The target is PraB, the protein activator of alkane oxidation from Brevundimonas.

Target sequence: MLRTTLMAAAAASMISLVSAEQAQAGTFYLPPPGVTGPATGTVTFQTFIGPVTCSVRSSWRMQNNVPSLVTSTLTGPNCFLVTLNGFGSLVAPTPSTLPSGINSQVILNWSVSGGSTCMSSMSPGIFDNPTSTVSFTGSGVSCVASGTLTFPGLTLLP

Starting minibinder sequence: SNNMTPEEREAAIEEAKEEIAALKDLKEEMKKRPTADSPEDKDIIRKGDDKRAELEAELAELEAQ

The two are predicted to dock like this:
């Protein structure tokens, strides 16, 4: 009864297309001479001034097999007020306790107007190897970020 | 600008208008906050006003072409 099936993957999309072995901790890989093109996408930040939706162009560096944020540029309405701090990470979580389909976590830290810092701890995500794109959804009422980021050339190995 | 296609210019015009509208909305929302008289909220309003002036100047240049 508590076990989900692949046939229910569409109806219980949280229960994932991955097997138990695919739910084990993975490793992000960027092959040489790996494309170091910017990670791009759209992120909505839940801030005290309301939701702010930004186009993101960012640079990430592999540090111990973890893509780690180096720099970012945010564009769009009110996005000049938002700064991504240099503590972002895309991690492959240790598996088995996560909801189905979740194979990554996006960790972002941002501030509004150089003042209040919003520490987004972890946004669960689904990294899709064919597109090298993570779709992530934070939860809660504040300090939440959700969206997509595409990392050219990046793959998640089992 | 001189290096833009007509399609790129039209898109830049629409983007500037959208950002200007969002800044006007932000200013109105900031004025409603209980902390509206705080230095922090005034700083956000000032930064928003400066950005709007920049965008309005850019918009005027784009529309003059």
């Amino acid at each position: 009864m508590l076990r989900t099936t692949l046939m229910a993957a569409a109806a219980a999309s949280m229960i994932s297309l991955v097997s138990a072995e695919q739910a084990q901790a993975g490793t992000f890989y960027l092959p040489p001479p790996g494309v170091t093109g910017p990670a791009t996408g759209t992120v909505t930040f839940q801030t005290f001034i309301g939701p702010v939706t930004c186009s993101v162009r960012s640079s990430w560096r592999m540090q111990n097999n973890v893509p780690s944020l180096v720099t970012s540029t945010l564009t769009g309405p009110n996005c000049f007020l938002v700064t991504l701090n240099g503590f972002g990470s895309l991690v492959a979580p240790t598996p088995s306790t996560l909801p189905s389909g979740i194979n990554s976590q996006v960790i972002l830290n941002w501030s509004v107007s150089g003042g209040s810092t919003c520490m987004s701890s972890m946004s669960p995500g689904i990294f899709d190897n064919p597109t090298s794109t993570v779709s992530f959804t934070g939860s809660g009422v504040s300090c939440v970020a959700s969206g997509t980021l595409t990392f050219p050339g990046l793959t998640l190995l089992p | 600008s001189n290096n833009m296609t007509p399609e790129e210019r039209e898109a830049a015009i629409e983007e500037a208008k959208e950002e200007i509208a969002a800044l006007k909305d932000l200013k109105e929302e900031m004025k409603k906050r209980p902390t509206a008289d705080s230095p922090e909220d005034k700083d956000i309003i000032r930064k928003g006003d400066d950005k709007r002036a920049e965008l309005e100047a850019e918009l005027a240049e784009l529309e003059a072409q």

All structures and binding effects here came from computation, not from measurement.

The first mutant carried Q65M, at the very end of the binder, where the glutamine had no consistent contact with PraB. The predicted interface was plausibly as stable as before. The methionine found no steady partner either, which probably explains why trading a polar side chain for a greasy one mattered so little. The starting design remained the parent sequence.

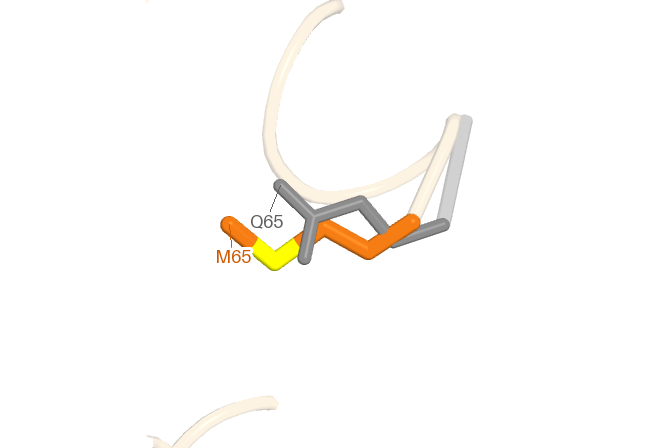
Q65M, with the old binder overlaid on the new pose, the old side chain in gray and the new one in orange; target residues, blue in close-ups, are too distant to appear. Throughout, dashed lines are the polar contacts of just the one model drawn; the text counts only contacts that most of the models share.

G48A added a methyl group in the binder's second helix, where the glycine just grazed the target's F80. Per the model, the mutation probably left recognition of the target intact. Alanine generally suits a helix better than glycine does, but it too only brushed F80, and it was not kept.

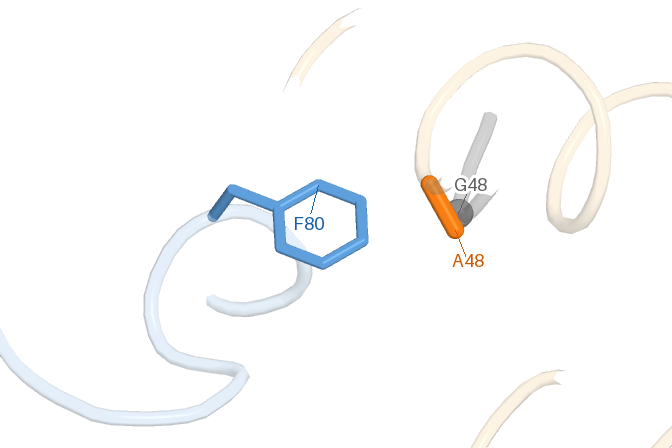
G48A on the binder, beside the target's F80.

L26Y replaced a leucine in the first helix that rested against the target's I49 and L81. It was a predicted loss for binding. The mutant could not be placed on PraB with confidence, so there were no new contacts to inspect. A long, rigid ring with a polar tip may fit poorly against these two aliphatic side chains.

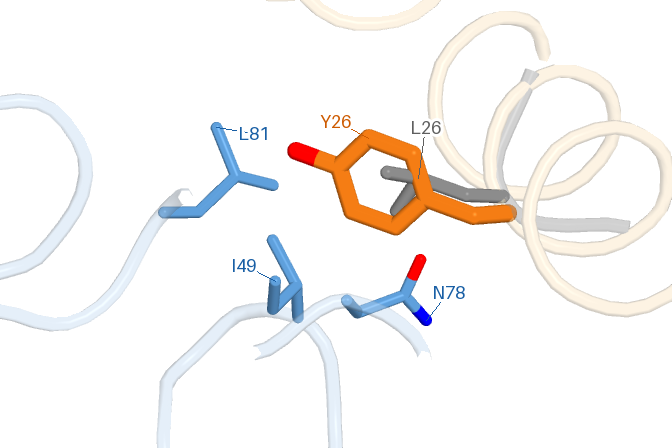
L26Y overlaid on the parent's pose, with target residues I49, N78 and L81.

R33K swapped one positive residue for another in the loop between the binder's helices, where the arginine lay against the target's F48. Modelled binding was worse than that of the parent sequence, and no reliable bound arrangement emerged. Since the charge was preserved, shape may be what counted: arginine's flat guanidinium group can stack on an aromatic ring in a way that lysine's amine cannot.

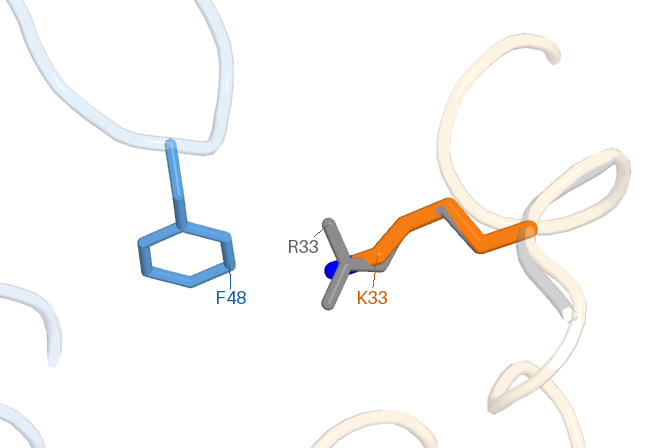
R33K superimposed on the parent's pose, next to the target's F48.

K51G removed a second-helix side chain that had no steady contact with PraB in the starting design. The computed complex weakened, and the binder's position became uncertain. The contacts do not explain this, although glycine's flexibility could have loosened the helix.

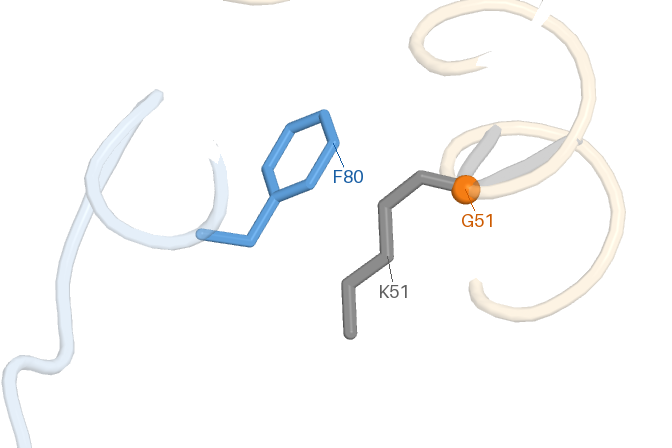
K51G laid over the parent's pose, with the target's F80.

The next mutant combined L23A, L26G and I44P. In the parent, L23 touched the target's F80, L26 touched its I49 and L81, and I44, on the second helix, met its S113. This variant was predicted to leave the binder less able to bind, and it had no convincing placement. Trimming two leucines removes hydrophobic surface and proline tends to break helices, so any of the three could have contributed.

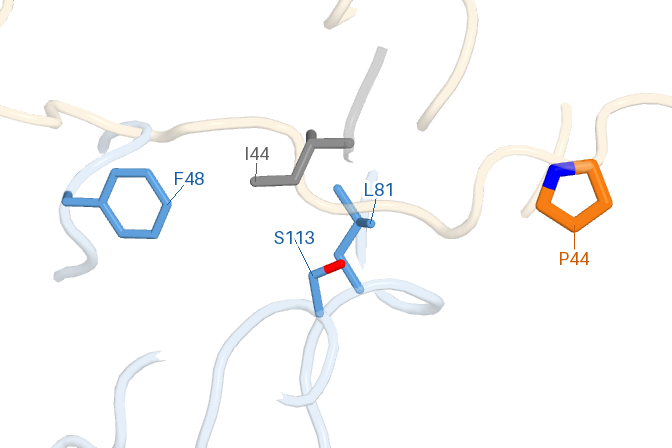
I44P from the triple mutant, overlaid on the parent's pose near target residues F48, L81 and S113.

I44V took a single carbon off the isoleucine that leaned on the target's S113. The modelled interface was plausibly less stable afterward, with no well-defined binding geometry. Valine keeps the branching of isoleucine but has less reach, which suggests that length matters at this position.

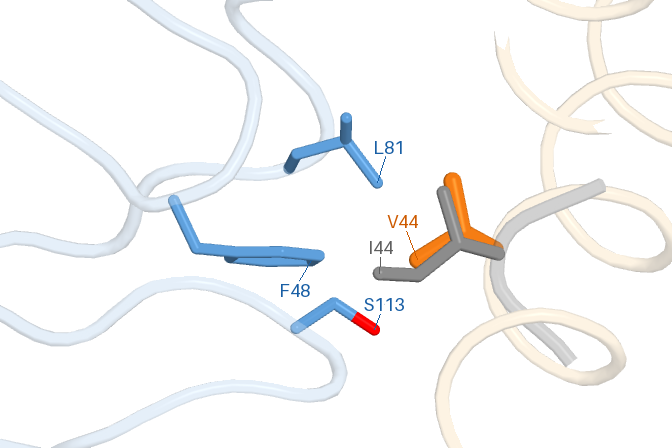
I44V with the target's F48, L81 and S113.

E18R, M30Y and K47N were tried together. On the first helix, E18 contacted the target's P77 and M30 had no regular partner, while K47 on the second lay against the target's F80. According to the model, the combination probably impaired recognition of PraB. Where the mutant would sit was unclear. Asparagine lacks the long carbon stem that lysine can lay on a ring, but the charge reversal or the bulky tyrosine could equally have been responsible.

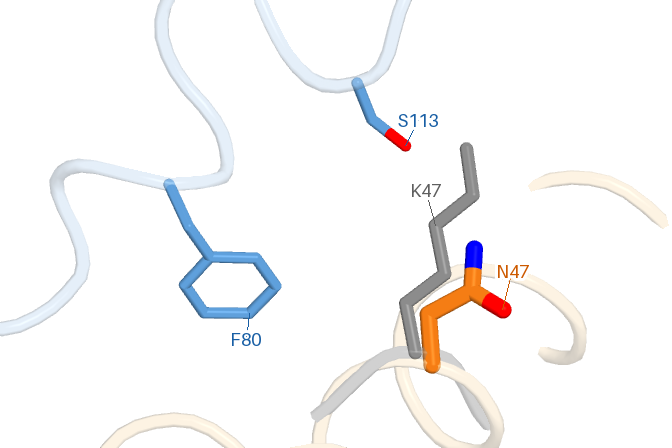
K47N from the triple mutant, superimposed on the parent's pose with target residues F80 and S113.

L23I exchanged the first-helix leucine touching the target's F80 for its isomer. This was a large predicted gain for binding. I23 still sat against F80, and on the other helix the binder's I44 picked up a contact with the target's G114. Isoleucine branches closer to the backbone, a shape that may fit the ring more snugly and let both helices settle onto PraB. This mutant became the parent sequence.

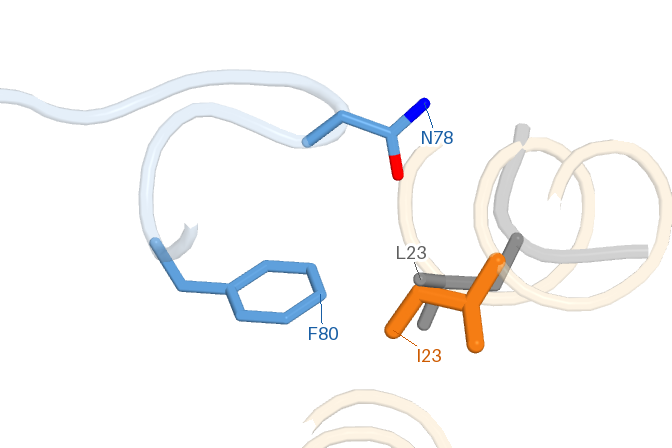
L23I alongside the target's N78 and F80.

T5S, A22D and K51R came next. T5, in a loop near the binder's N-terminus, had no lasting target contact, A22 sat against the target's P77, and in this parent K51 rested on the target's F80. Computed binding was far worse than that of the parent sequence, and no trustworthy pose was found. A charged aspartate against the nonpolar proline ring is a reasonable suspect, though this mutant alone could not separate the three changes.

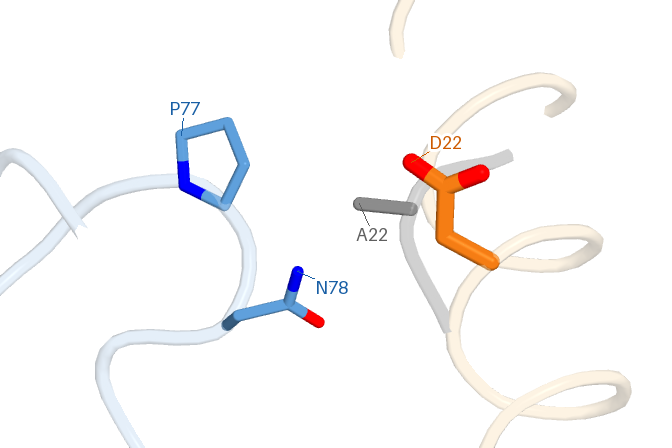
A22D from the triple mutant, with target residues P77 and N78.

Another mutant brought together A16V and E29F in the first helix and E40V in the second. None of the three original residues touched PraB consistently. Owing to these mutations, the predicted complex strengthened. F29 settled against the target's I49, V40 skimmed its G114, and V16 made no steady contact. The binder's E19 and L26 gained contacts with the target's P77 and L81, respectively, while I44 lost its contact with G114. The phenylalanine plausibly extended the hydrophobic interface, but its effect was not isolated. All three mutations joined L23I in the parent sequence.

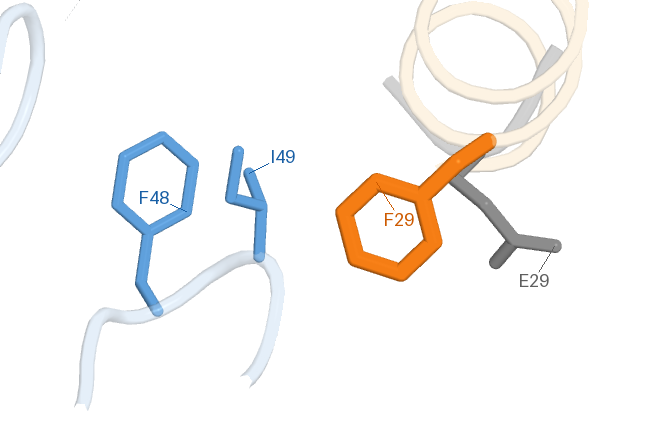
E29F from the triple mutant, with target residues F48 and I49.

I23E put a glutamate in place of the isoleucine facing the target's F80. In the prediction, the interface was plausibly far less stable. E23 still reached F80, and the binder's I44 regained the target's G114, so that contact was evidently no guarantee of improvement. The likely cost was pulling a carboxylate partly out of water to sit beside a hydrophobic ring.

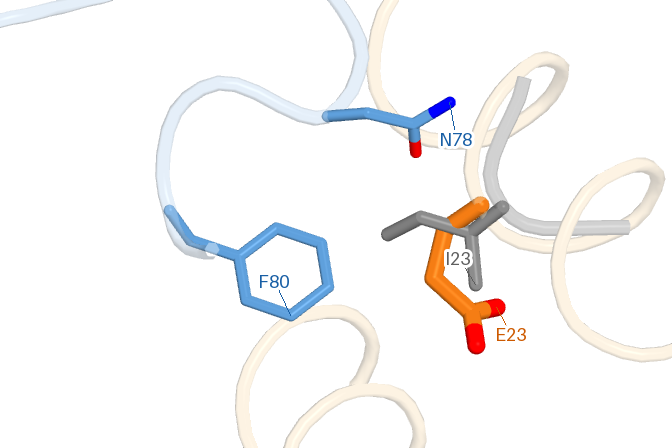
I23E near the target's N78 and F80.

E19N, L26M and K47T changed both helices at once. E19 had lain against the target's G76 and P77, L26 against its I49, N78 and L81, and K47 had lightly touched its F80 and S113. Per the model, the trio probably impaired recognition severely. N19 only grazed its partners and M26 kept just I49, although T47 pressed on F80. Elsewhere, the binder's M30 moved from the target's F48 to I49, and hydrogen bonds formed between the A22 backbone and the target's N78, and between R33 and the target's F48 backbone. These additions apparently could not offset the lost packing, though no single mutation can be blamed.

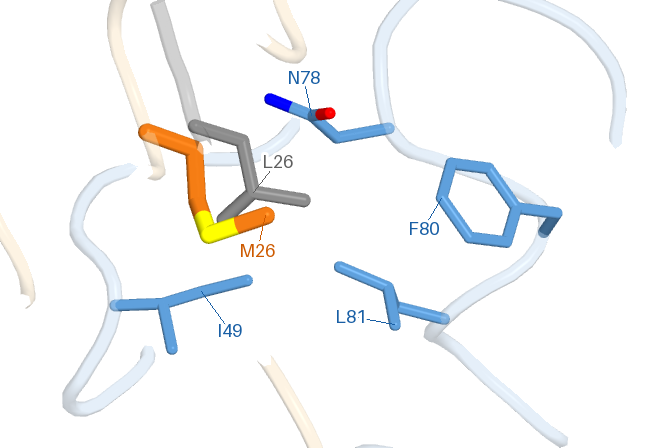
L26M from the triple mutant, among target residues I49, N78, F80 and L81.

R33K was then tried in the current parent sequence, where the loop arginine still leaned on the target's F48. The variant was expected to leave the binder less able to bind PraB. This time the lysine could be located, and it made only glancing contact with F48. That supports the idea that the ring favors arginine's broad, flat end over positive charge alone.

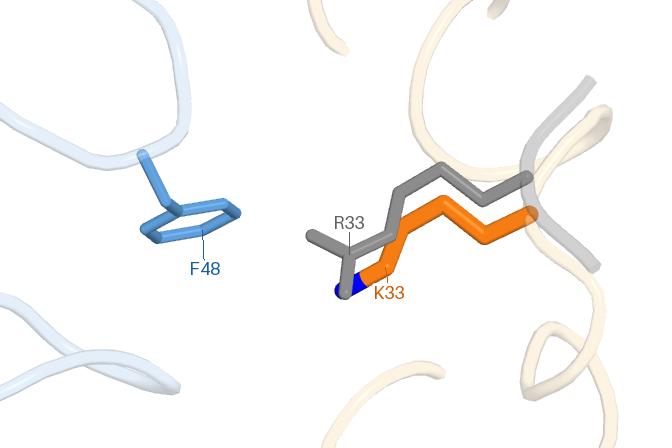
R33K in the binder's loop, beside the target's F48.

I23L returned the residue contacting the target's F80 to its original leucine. It was a large loss for computed binding. L23 still met F80, and the binder even added contacts, from L26 to the target's F80 and from F29 to its F48. The contacts alone therefore do not explain the drop. Still, isoleucine had now come out well ahead of leucine in two backgrounds, which points to a preference for its shape.

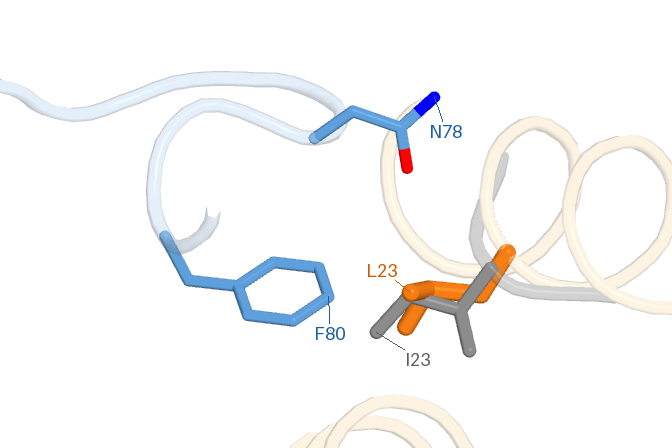
I23L with target residues N78 and F80.

E19R, I23A and I44Y altered three interface residues: E19 on the target's G76 and P77, I23 on its F80, and I44 on its L81 and S113. Predicted binding fell far below that of the parent sequence, and the binder had no dependable position on PraB. A reversed charge, a gap beside F80 and an oversized ring at binder position 44 are all possible causes.

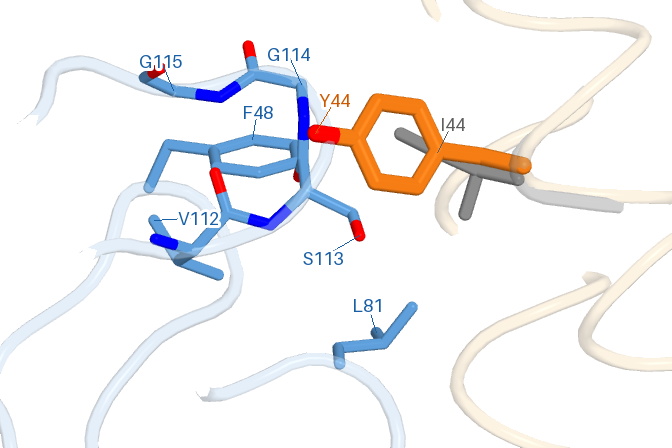
I44Y from the triple mutant, overlaid on the parent's pose with target residues F48, L81 and V112 through G115.

L26V shortened the leucine that spanned the target's I49, N78 and L81. As a result, the modelled complex weakened sharply. V26 held on to I49 alone, while the binder's V40 came into fuller contact with the target's G114. Methionine had lost the same two partners and tyrosine had also fared poorly, so this site seems to need leucine's particular reach and forked tip as well as hydrophobicity.

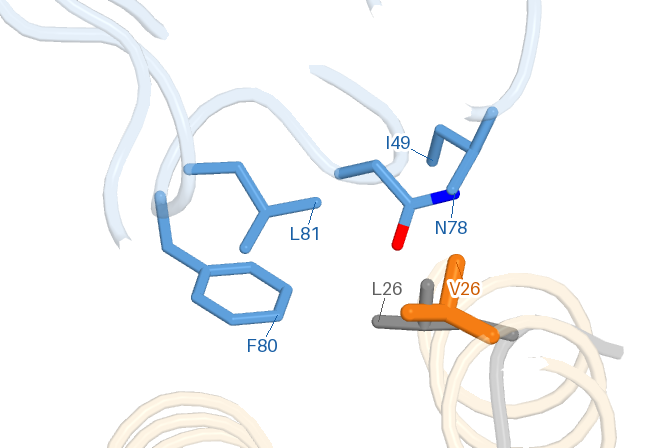
L26V amid the target's I49, N78, F80 and L81.

A22D, on its own this time, replaced the alanine resting on the target's P77. The variant was predicted to leave the binder much less able to bind. D22 only skimmed P77 and N78, the binder's E19 lost the target's G76 and P77, and L26 lost the target's L81. The larger, charged side chain probably pushed this stretch of helix away from PraB, which could also account for the earlier triple mutant that contained it.

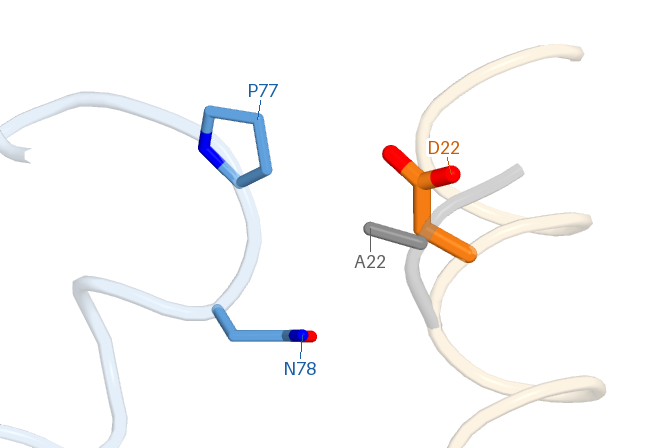
A22D as a single mutation, beside the target's P77 and N78.

The best design overall carried A16V, L23I, E29F and E40V. It was predicted to bind far better than the starting design, and its interface was modelled with confidence.

Final sequence: SNNMTPEEREAAIEEVKEEIAAIKDLKEFMKKRPTADSPVDKDIIRKGDDKRAELEAELAELEAQ

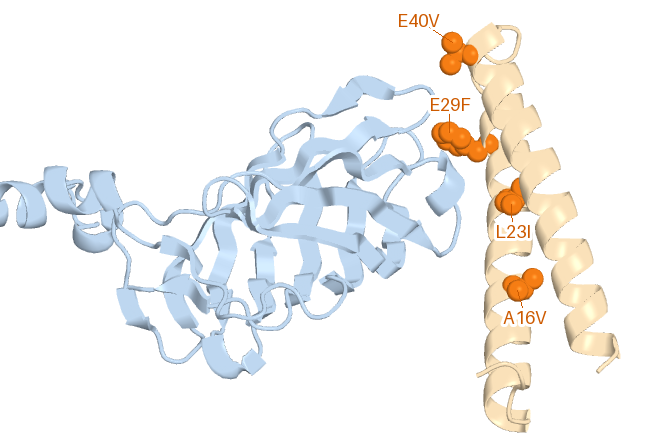
The whole final complex, with the target in pale blue, the binder in pale orange and side chains that differ from the start as orange spheres.

The predictions favor a binder that covers PraB's F48, I49, P77, F80 and L81 with closely fitting, mostly nonpolar side chains. The binder's first helix carries much of the interface, with a small alanine at 22 against the target's P77, isoleucine at 23 against F80, and leucine at 26 across I49, N78 and L81. On one side of this core, the binder's E19 meets the target's G76 and P77. On the other, its F29 and M30 cover the target's I49 and F48, although F29 was favored only as part of a group of three mutations. The binder's loop does better with arginine than lysine at 33, against the target's F48. Its second helix supplies I44 for the target's L81 and S113, and K51 for F80.

The predictions argue against acidic residues at binder positions 22 and 23, against tyrosine or valine at 26, and against glycine at 51. They also call for care with swaps that look conservative: I23L, L26V, R33K and I44V each lowered predicted binding, which suggests that this surface responds to the exact shape of a side chain as well as to its chemistry.